# Substitutions in a nanobody against a Desulfurococcus FeoA family protein

Target, a FeoA family protein from Desulfurococcus: METTLDSAPPGSRVRISSILHHGGWVHRLYQLGVFPGVIVEVVHNEGRGPVVIRVNGSEVVLGKGLARRIVVEQLREETG

Starting nanobody (VHH): EVQLVESGGGLVQAGGSLRLSCVASGIISDDDLMAWYRQPPGNERDWVATIYQTQIVYADSVKGRFTVSRDNAKNTLYLQMNSLEPEDTATYYCWDGDRNIWGQGTLVTVSS

A model of the two together, with the target as the first chain:
């Protein structure tokens, strides 16, 4: 099921499905390893502040505006 | 102004193969993130595959059947589709992530 990264539960793993934004921030995300197809872990998401994800062993802080433009898919193999 | 033009779509029977091409009007390189998406009739656009530098990632539904390649000398991105199924029927789009541009799409119809 697809949603946006700003709505992804903390502690969950998601796959980046698409990015609905362009410009310099998008290229910077690619260089950090955040692009369609990549699996990331949602480390922090309280719904009103920045979203923190872990990718390639590093934490990346994303503003909520950018996070809501990143479409993600919840991984089905996860068990609750 | 860079444009992307997809081609190679058509009607194919289940089990068949097609190769899609996406020709860019500008120079592309390994530092350009490129992707294929598809939009099944009456549905939203779904991610298919991404290529960035040496990394290629595929959606689970196409893994093992589809292969992406890039020919930078020809400014062309390819999608080789094998073992096609009726569920692969969609308009396929090429996307340049750095420029946020899409091609016009090429229709693939897989009949049973």
């Amino acid at each position: 099921m697809e949603t946006t990264l700003d709505s992804a539960p903390p502690g969950s793993r998601v796959r980046i499905s698409s990015i609905l934004h362009h410009g310099g921030w998008v290229h910077r995300l690619y260089q950090l390893g955040v692009f369609p197809g990549v699996i990331v872990e949602v480390v922090h998401n309280e719904g009103r502040g920045p979203v923190v994800i872990r990718v390639n062993g590093s934490e990346v802080v994303l503003g909520k505006g950018l996070a809501r433009r990143i479409v993600v898919e919840q991984l089905r193999e996860e068990t609750g | 102004e860079v444009q992307l033009v997809e081609s190679g779509g058509g009607l194919v029977q289940a089990g068949g193969s097609l190769r899609l091409s996406c020709v860019a009007s500008g120079i592309i390189s390994d530092d350009d993130l490129m992707a294929w998406y598809r939009q099944p009739p009456g549905n939203e656009r779904d991610w298919v595959a991404t290529i960035y530098q040496t990394q290629i990632v595929y959606a689970d539904s196409v893994k093992g059947r589809f292969t992406v390649s890039r020919d930078n000398a020809k400014n062309t991105l390819y999608l080789q589709m094998n073992s096609l199924e009726p569920e692969d029927t969609a308009t396929y789009y090429c996307w340049d992530g750095d420029r946020n541009i899409w091609g016009q799409g090429t229709l693939v119809t897989v009949s049973s």

The site spans a target helix bearing His27 and Tyr30, a loop bearing Phe35 and Pro36, and strand residues including Arg15, Ser17, Gly37 and Val38. All structures and binding effects here are predictions; none come from measurements.

Numbering is sequential along each chain, rather than by an antibody scheme. Each step alters the nanobody and is compared with the parent sequence, the best design so far.

## Asp31Ser/Asp98Ala

Asp31 in CDR1 grazes target His27, while Asp98 in CDR3 hydrogen-bonds to it and rests against target Tyr30. Predicted binding with Asp31Ser/Asp98Ala holds, and the parent sequence stays. Ser31 has no stable contact, Ala98 only brushes target His21, and framework Tyr37 loses its packing against target Ser18. The hydrogen bond from Asp98 appears dispensable here.

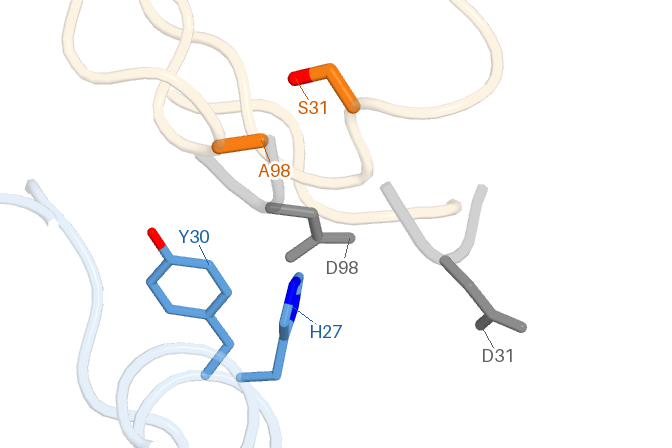
Asp31Ser/Asp98Ala near target His27 and Tyr30, with old side chains in gray, new ones in orange and target residues in blue. Here and below, any dashes link polar atoms that lie close in one sampled model; some don't hold up in repeat predictions, and the text doesn't count them.

## Leu33Pro/Gly97Ala

Leu33 in CDR1 sits against target Tyr30, Phe35 and Pro36, and the backbone of Gly97 in CDR3 hydrogen-bonds to that tyrosine. Our model suggests that Leu33Pro/Gly97Ala hinders recognition of the target. No reliable pose emerges. Both substitutions restrict the backbone, so either could disturb the fit.

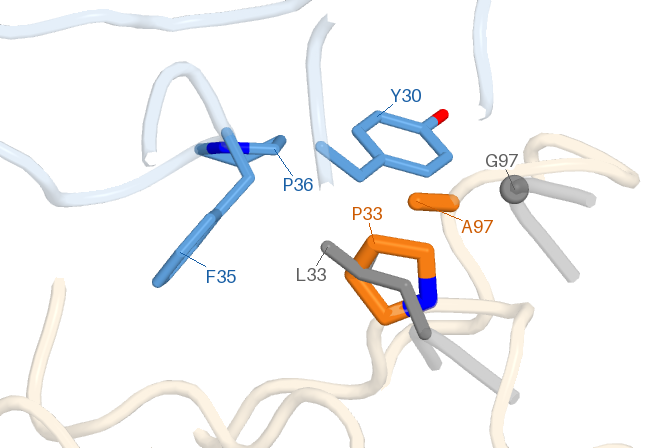
Leu33Pro/Gly97Ala beside target Tyr30, Phe35 and Pro36.

## Trp95Met

Trp95 in CDR3 lightly touches target Ile19, Tyr30 and Pro36. The Trp95Met variant shows reduced binding in the model, which cannot place it with confidence. Such faint contacts hardly explain the loss; the rigid indole may support neighboring nanobody residues in a way flexible methionine cannot.

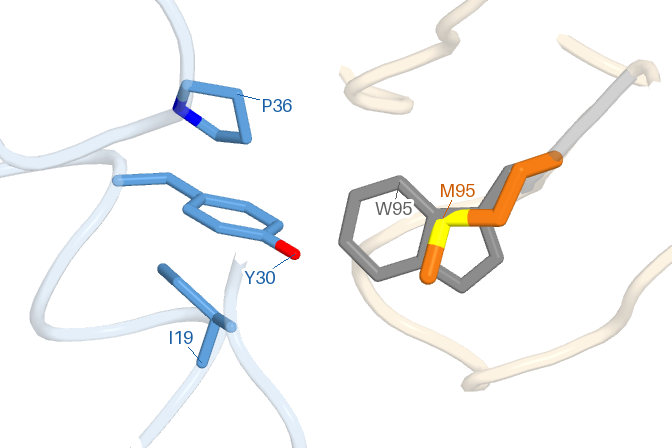
Trp95Met overlaid on the parent's pose, with target Ile19, Tyr30 and Pro36.

## Leu33Val/Tyr52Asp

Leu33 and CDR2 residue Tyr52 both lie against target Tyr30 and Phe35. The Leu33Val/Tyr52Asp variant's predicted affinity decreases, and its pose is uncertain. Valine has less reach and aspartate replaces a ring with a charge, so both plausibly cover this aromatic patch less well.

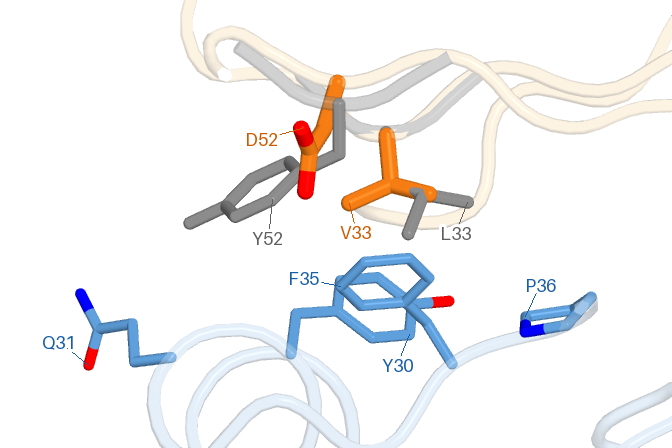
Leu33Val/Tyr52Asp overlaid on the parent's pose, with target Tyr30, Gln31, Phe35 and Pro36.

## Val57Tyr/Asp98Glu

Val57 in CDR2 touches only target Gly37, and Asp98 engages target His27 and Tyr30. Predicted binding with Val57Tyr/Asp98Glu improves, making this the parent sequence. Tyr57 spreads across target Phe35, Gly37 and Val38. Glu98 keeps the aspartate's contacts and also packs against the histidine, while Leu33 loses touch with target Pro36. Added burial at either substituted position could account for the gain.

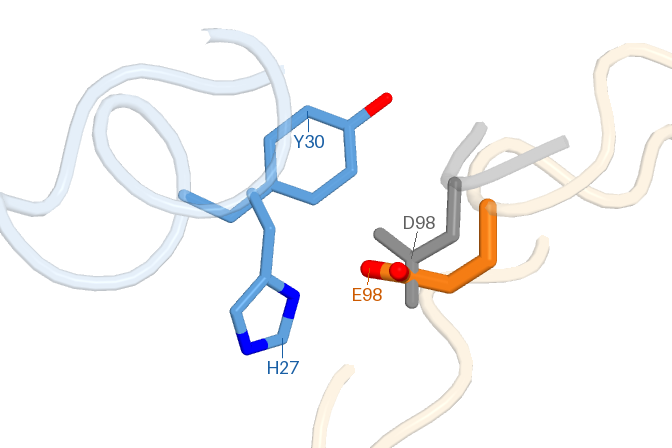
The Asp98Glu substitution beside target His27 and Tyr30.

## Thr50Phe

Thr50 in CDR2 lies against target Phe35 and hydrogen-bonds to the backbone of target Pro36. Our model suggests that Thr50Phe severely hinders recognition, leaving no dependable pose. Phenylalanine lacks the hydroxyl and is probably too large for this space.

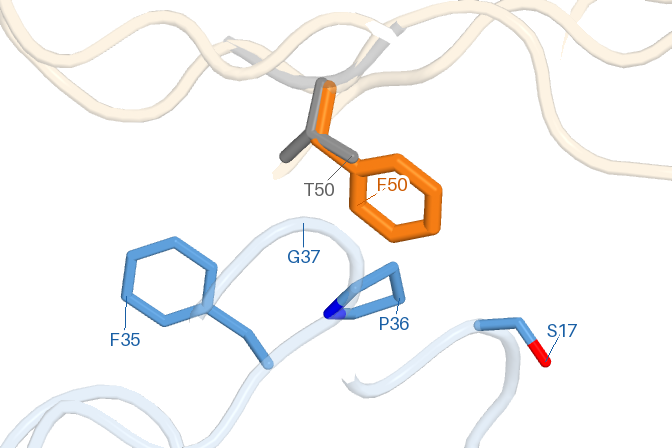
Thr50Phe overlaid on the parent's pose, with target Ser17, Phe35, Pro36 and Gly37.

## Glu98Asp

Glu98 hydrogen-bonds to target His27 and packs against both it and target Tyr30. The Glu98Asp variant shows improved computed binding and becomes the parent sequence. Asp98 retains the hydrogen bond and tyrosine contact, and Tyr52 now reaches the histidine, though the contacts do not clearly explain the preference. Only Val57Tyr now separates this design from the start, so the earlier gain belongs to Tyr57.

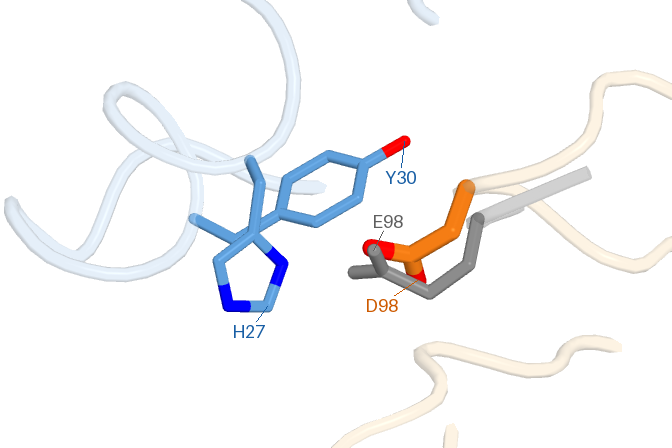
Glu98Asp beside target His27 and Tyr30.

## Leu33Met/Asp98Leu

Leu33 contacts target Tyr30 and Phe35, and Asp98 holds its hydrogen bond to target His27. The Leu33Met/Asp98Leu variant's predicted affinity drops sharply, without a convincing pose. Position 98 has already tolerated alanine, which casts suspicion on the flexible methionine, but the two effects are not separated.

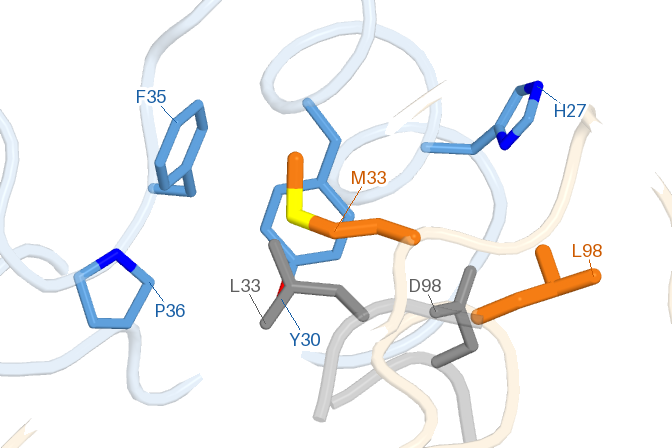
Leu33Met/Asp98Leu near target His27, Tyr30, Phe35 and Pro36.

## Asp32Asn/Tyr57Leu

Asp32 in CDR1 has no persistent target contact, while Tyr57 covers target Phe35, Gly37 and Val38. Modelled binding with Asp32Asn/Tyr57Leu improves, and both substitutions carry forward into the parent sequence. Leu57 covers the same residues, and Asn32 also stays clear of the target. Leucine may fit this nonpolar surface more snugly, or removing a charge may help CDR1; the contacts cannot decide.

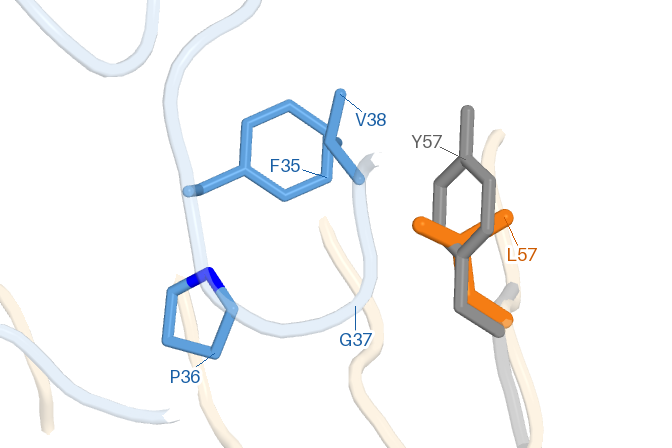
The Tyr57Leu substitution against target Phe35, Pro36, Gly37 and Val38.

## Leu33Ile/Trp95Asn

Leu33 rests on target Tyr30, Phe35 and Pro36, and Trp95 now also packs against that proline. Our model suggests that Leu33Ile/Trp95Asn greatly hinders recognition, and it finds no trustworthy pose. Losing the indole may suffice, as it did with methionine, although isoleucine's different branching could contribute.

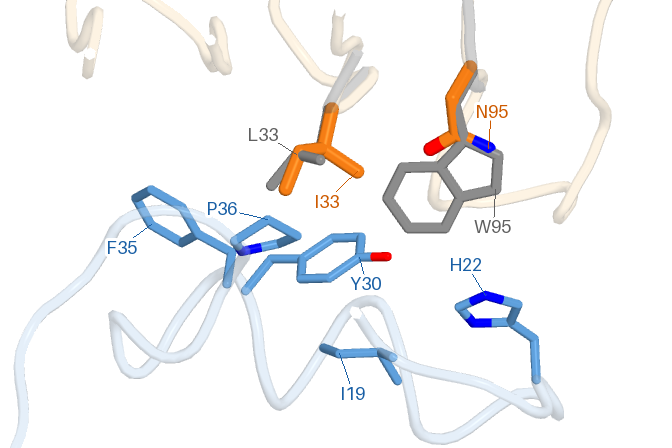
Leu33Ile/Trp95Asn overlaid on the parent's pose, with target Ile19, His22, Tyr30, Phe35 and Pro36.

## Leu57Ala/Gly97Arg

Leu57 spans target Phe35, Gly37 and Val38, and the Gly97 backbone bonds to target Tyr30. The Leu57Ala/Gly97Arg variant shows greatly reduced predicted binding and cannot be placed reliably. Alanine likely leaves the nonpolar surface uncovered, while arginine may crowd the backbone hydrogen bond.

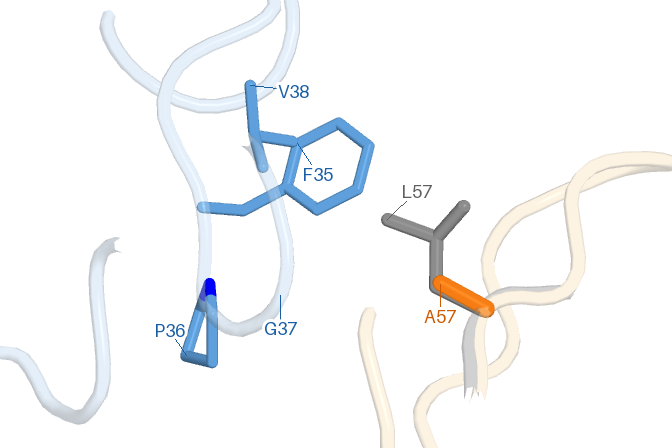
The Leu57Ala substitution overlaid on the parent's pose, with target Phe35, Pro36, Gly37 and Val38.

## Leu57Gln/Asn100Ser

Leu57 occupies the same nonpolar surface, and Asn100 in CDR3 just grazes target His22. The Leu57Gln/Asn100Ser variant's computed affinity falls steeply, with no settled pose. A polar amide against target Phe35 and Val38 is a plausible cause, though Ser100 may share responsibility.

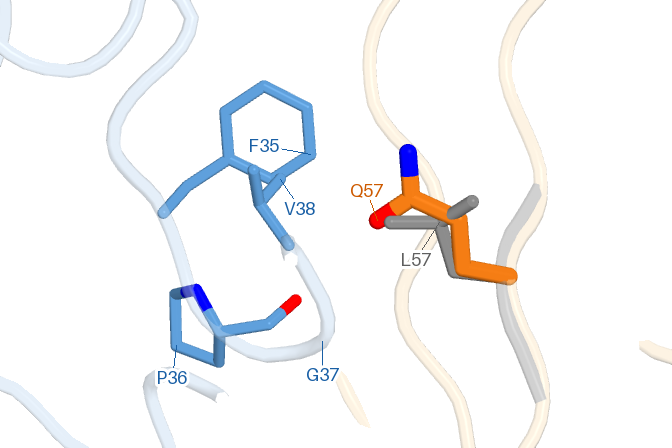
The Leu57Gln substitution overlaid on the parent's pose, with target Phe35, Pro36, Gly37 and Val38.

## Leu33Lys

Leu33 nestles among target Tyr30, Phe35 and Pro36. Predicted binding with Leu33Lys worsens markedly, and the pose is unresolved. This substitution isolates position 33: lysine probably buries an unpaired charge among the rings and gives up leucine's compact fit.

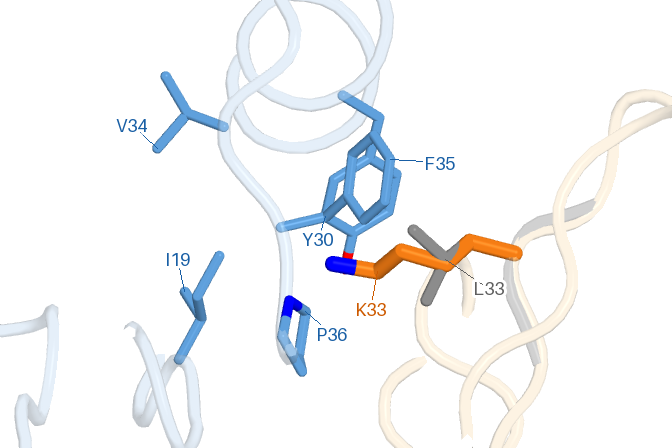
Leu33Lys overlaid on the parent's pose, with target Ile19, Tyr30, Val34, Phe35 and Pro36.

## Gly97Phe/Asp98Tyr

Gly97 and Asp98 hydrogen-bond to target Tyr30 and His27, respectively. Our model suggests that Gly97Phe/Asp98Tyr strongly hinders recognition, yielding no credible pose. Every variant replacing Gly97 has lost ground, consistent with little room there, but each also carries a second substitution.

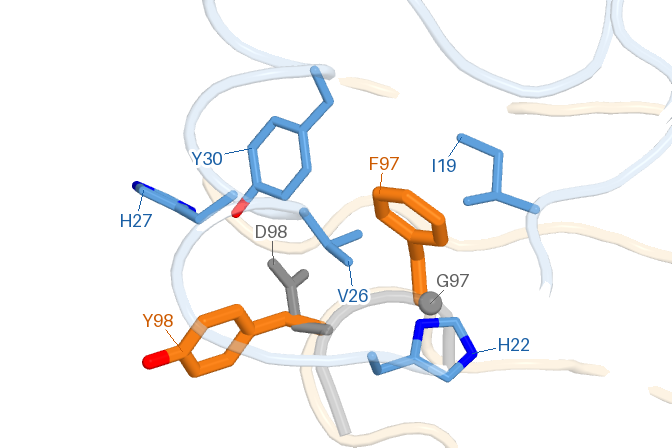
Gly97Phe/Asp98Tyr near target Ile19, His22, Val26, His27 and Tyr30.

## Asp98Trp

Asp98 bonds to target His27 and leans on target Tyr30. The Asp98Trp variant shows essentially unchanged binding in the model, so the parent sequence stays. Trp98 packs against both rings and makes a backbone hydrogen bond with the histidine. The position evidently has room for bulk, and the extra packing may offset the lost carboxylate.

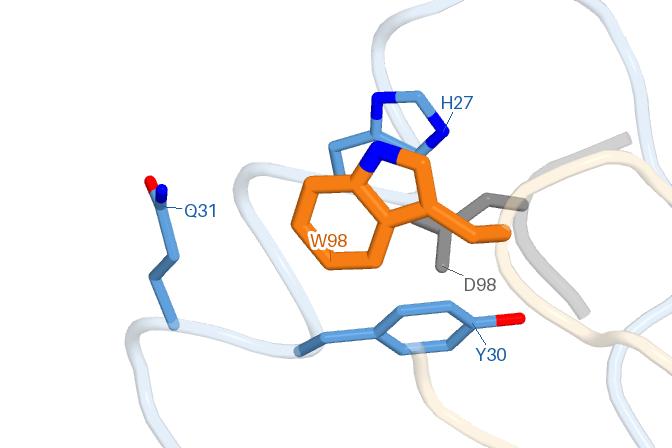
Asp98Trp beside target His27, Tyr30 and Gln31.

## Asp31Asn/Tyr52Arg

Asp31 makes only glancing contact with target His27, whereas Tyr52 lies against target Tyr30 and Phe35. The Asp31Asn/Tyr52Arg variant's predicted affinity decreases greatly, and no firm pose is found. Since position 31 tolerated serine, trading the Tyr52 ring for a charged chain is the likelier cause.

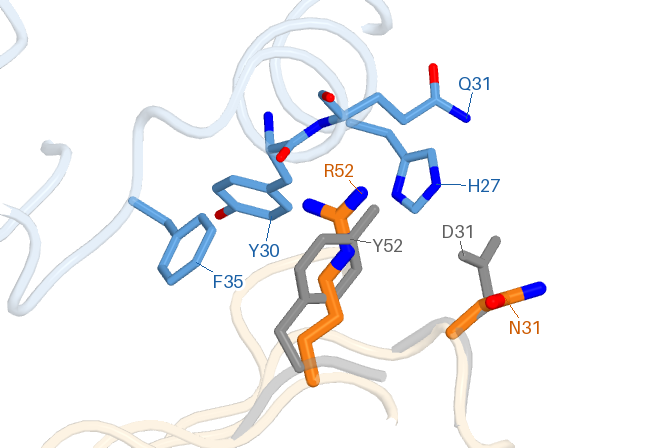
Asp31Asn/Tyr52Arg overlaid on the parent's pose, with target His27, Tyr30, Gln31 and Phe35.

## Asp98Asn/Asn100Gly

Asp98 contacts target His27 and Tyr30, and Asn100 brushes target His22. Computed binding with Asp98Asn/Asn100Gly worsens sharply, again without a reliable pose. The contacts offer little explanation. Both variants replacing Asn100 fare badly, so it might help shape CDR3, but neither isolates it.

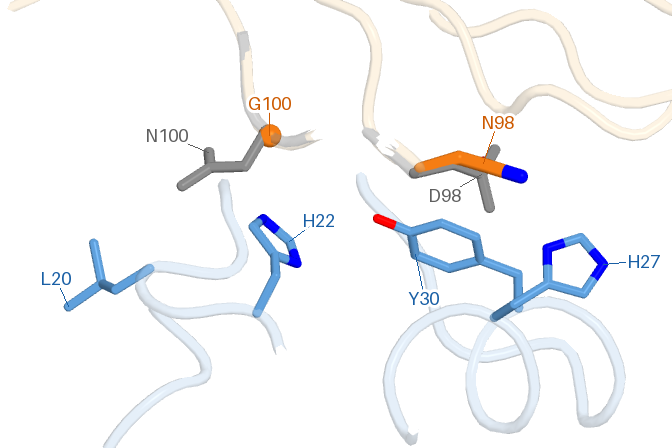
Asp98Asn/Asn100Gly overlaid on the parent's pose, with target Leu20, His22, His27 and Tyr30.

## The final design and the target's preferences

The best design overall is the Asp32Asn/Val57Leu variant of the starting nanobody: EVQLVESGGGLVQAGGSLRLSCVASGIISDDNLMAWYRQPPGNERDWVATIYQTQILYADSVKGRFTVSRDNAKNTLYLQMNSLEPEDTATYYCWDGDRNIWGQGTLVTVSS

Its predicted binding is far better than the start's, and the modelled interface is moderately confident.

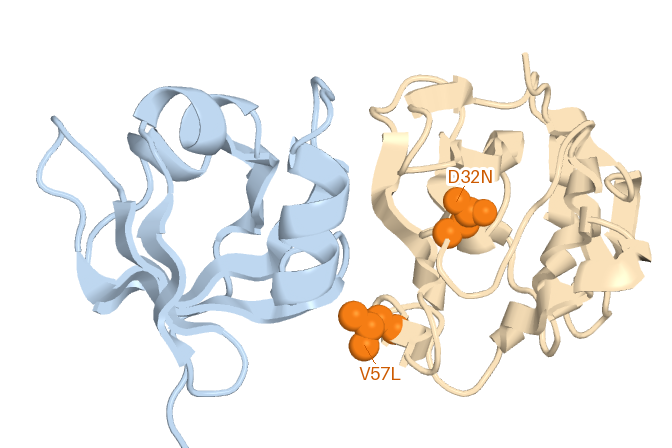
The final complex, with the target in pale blue, the nanobody in pale orange and side chains that differ from the start as orange spheres.

The predictions favor close, nonpolar coverage of target Tyr30, Phe35 and Pro36, supplied by nanobody Leu33, Tyr52 and Trp95. Position 57 does best with a largely nonpolar side chain long enough to span target Phe35, Gly37 and Val38: tyrosine beats valine, and leucine, paired with Asn32, does better still.

They also favor keeping small residues at the likely tight spots, where nanobody Thr50 bonds to the target Pro36 backbone and Gly97 bonds to target Tyr30. Position 98 is more permissive, with aspartate and tryptophan about equal and aspartate ahead of glutamate. The framework, never varied, adds Trp47 packing, a Tyr37 hydrogen bond to the target Ser17 backbone and an Asp60 salt bridge with target Arg15.

The predictions argue against charge at nanobody positions 33 and 52, bulk at 50 and 97, very short or strongly polar side chains at 57, and loss of the Trp95 ring. They also suggest keeping Asn100. The evidence at 52, 97 and 100, and against alanine or glutamine at 57, comes only from paired substitutions and is less certain.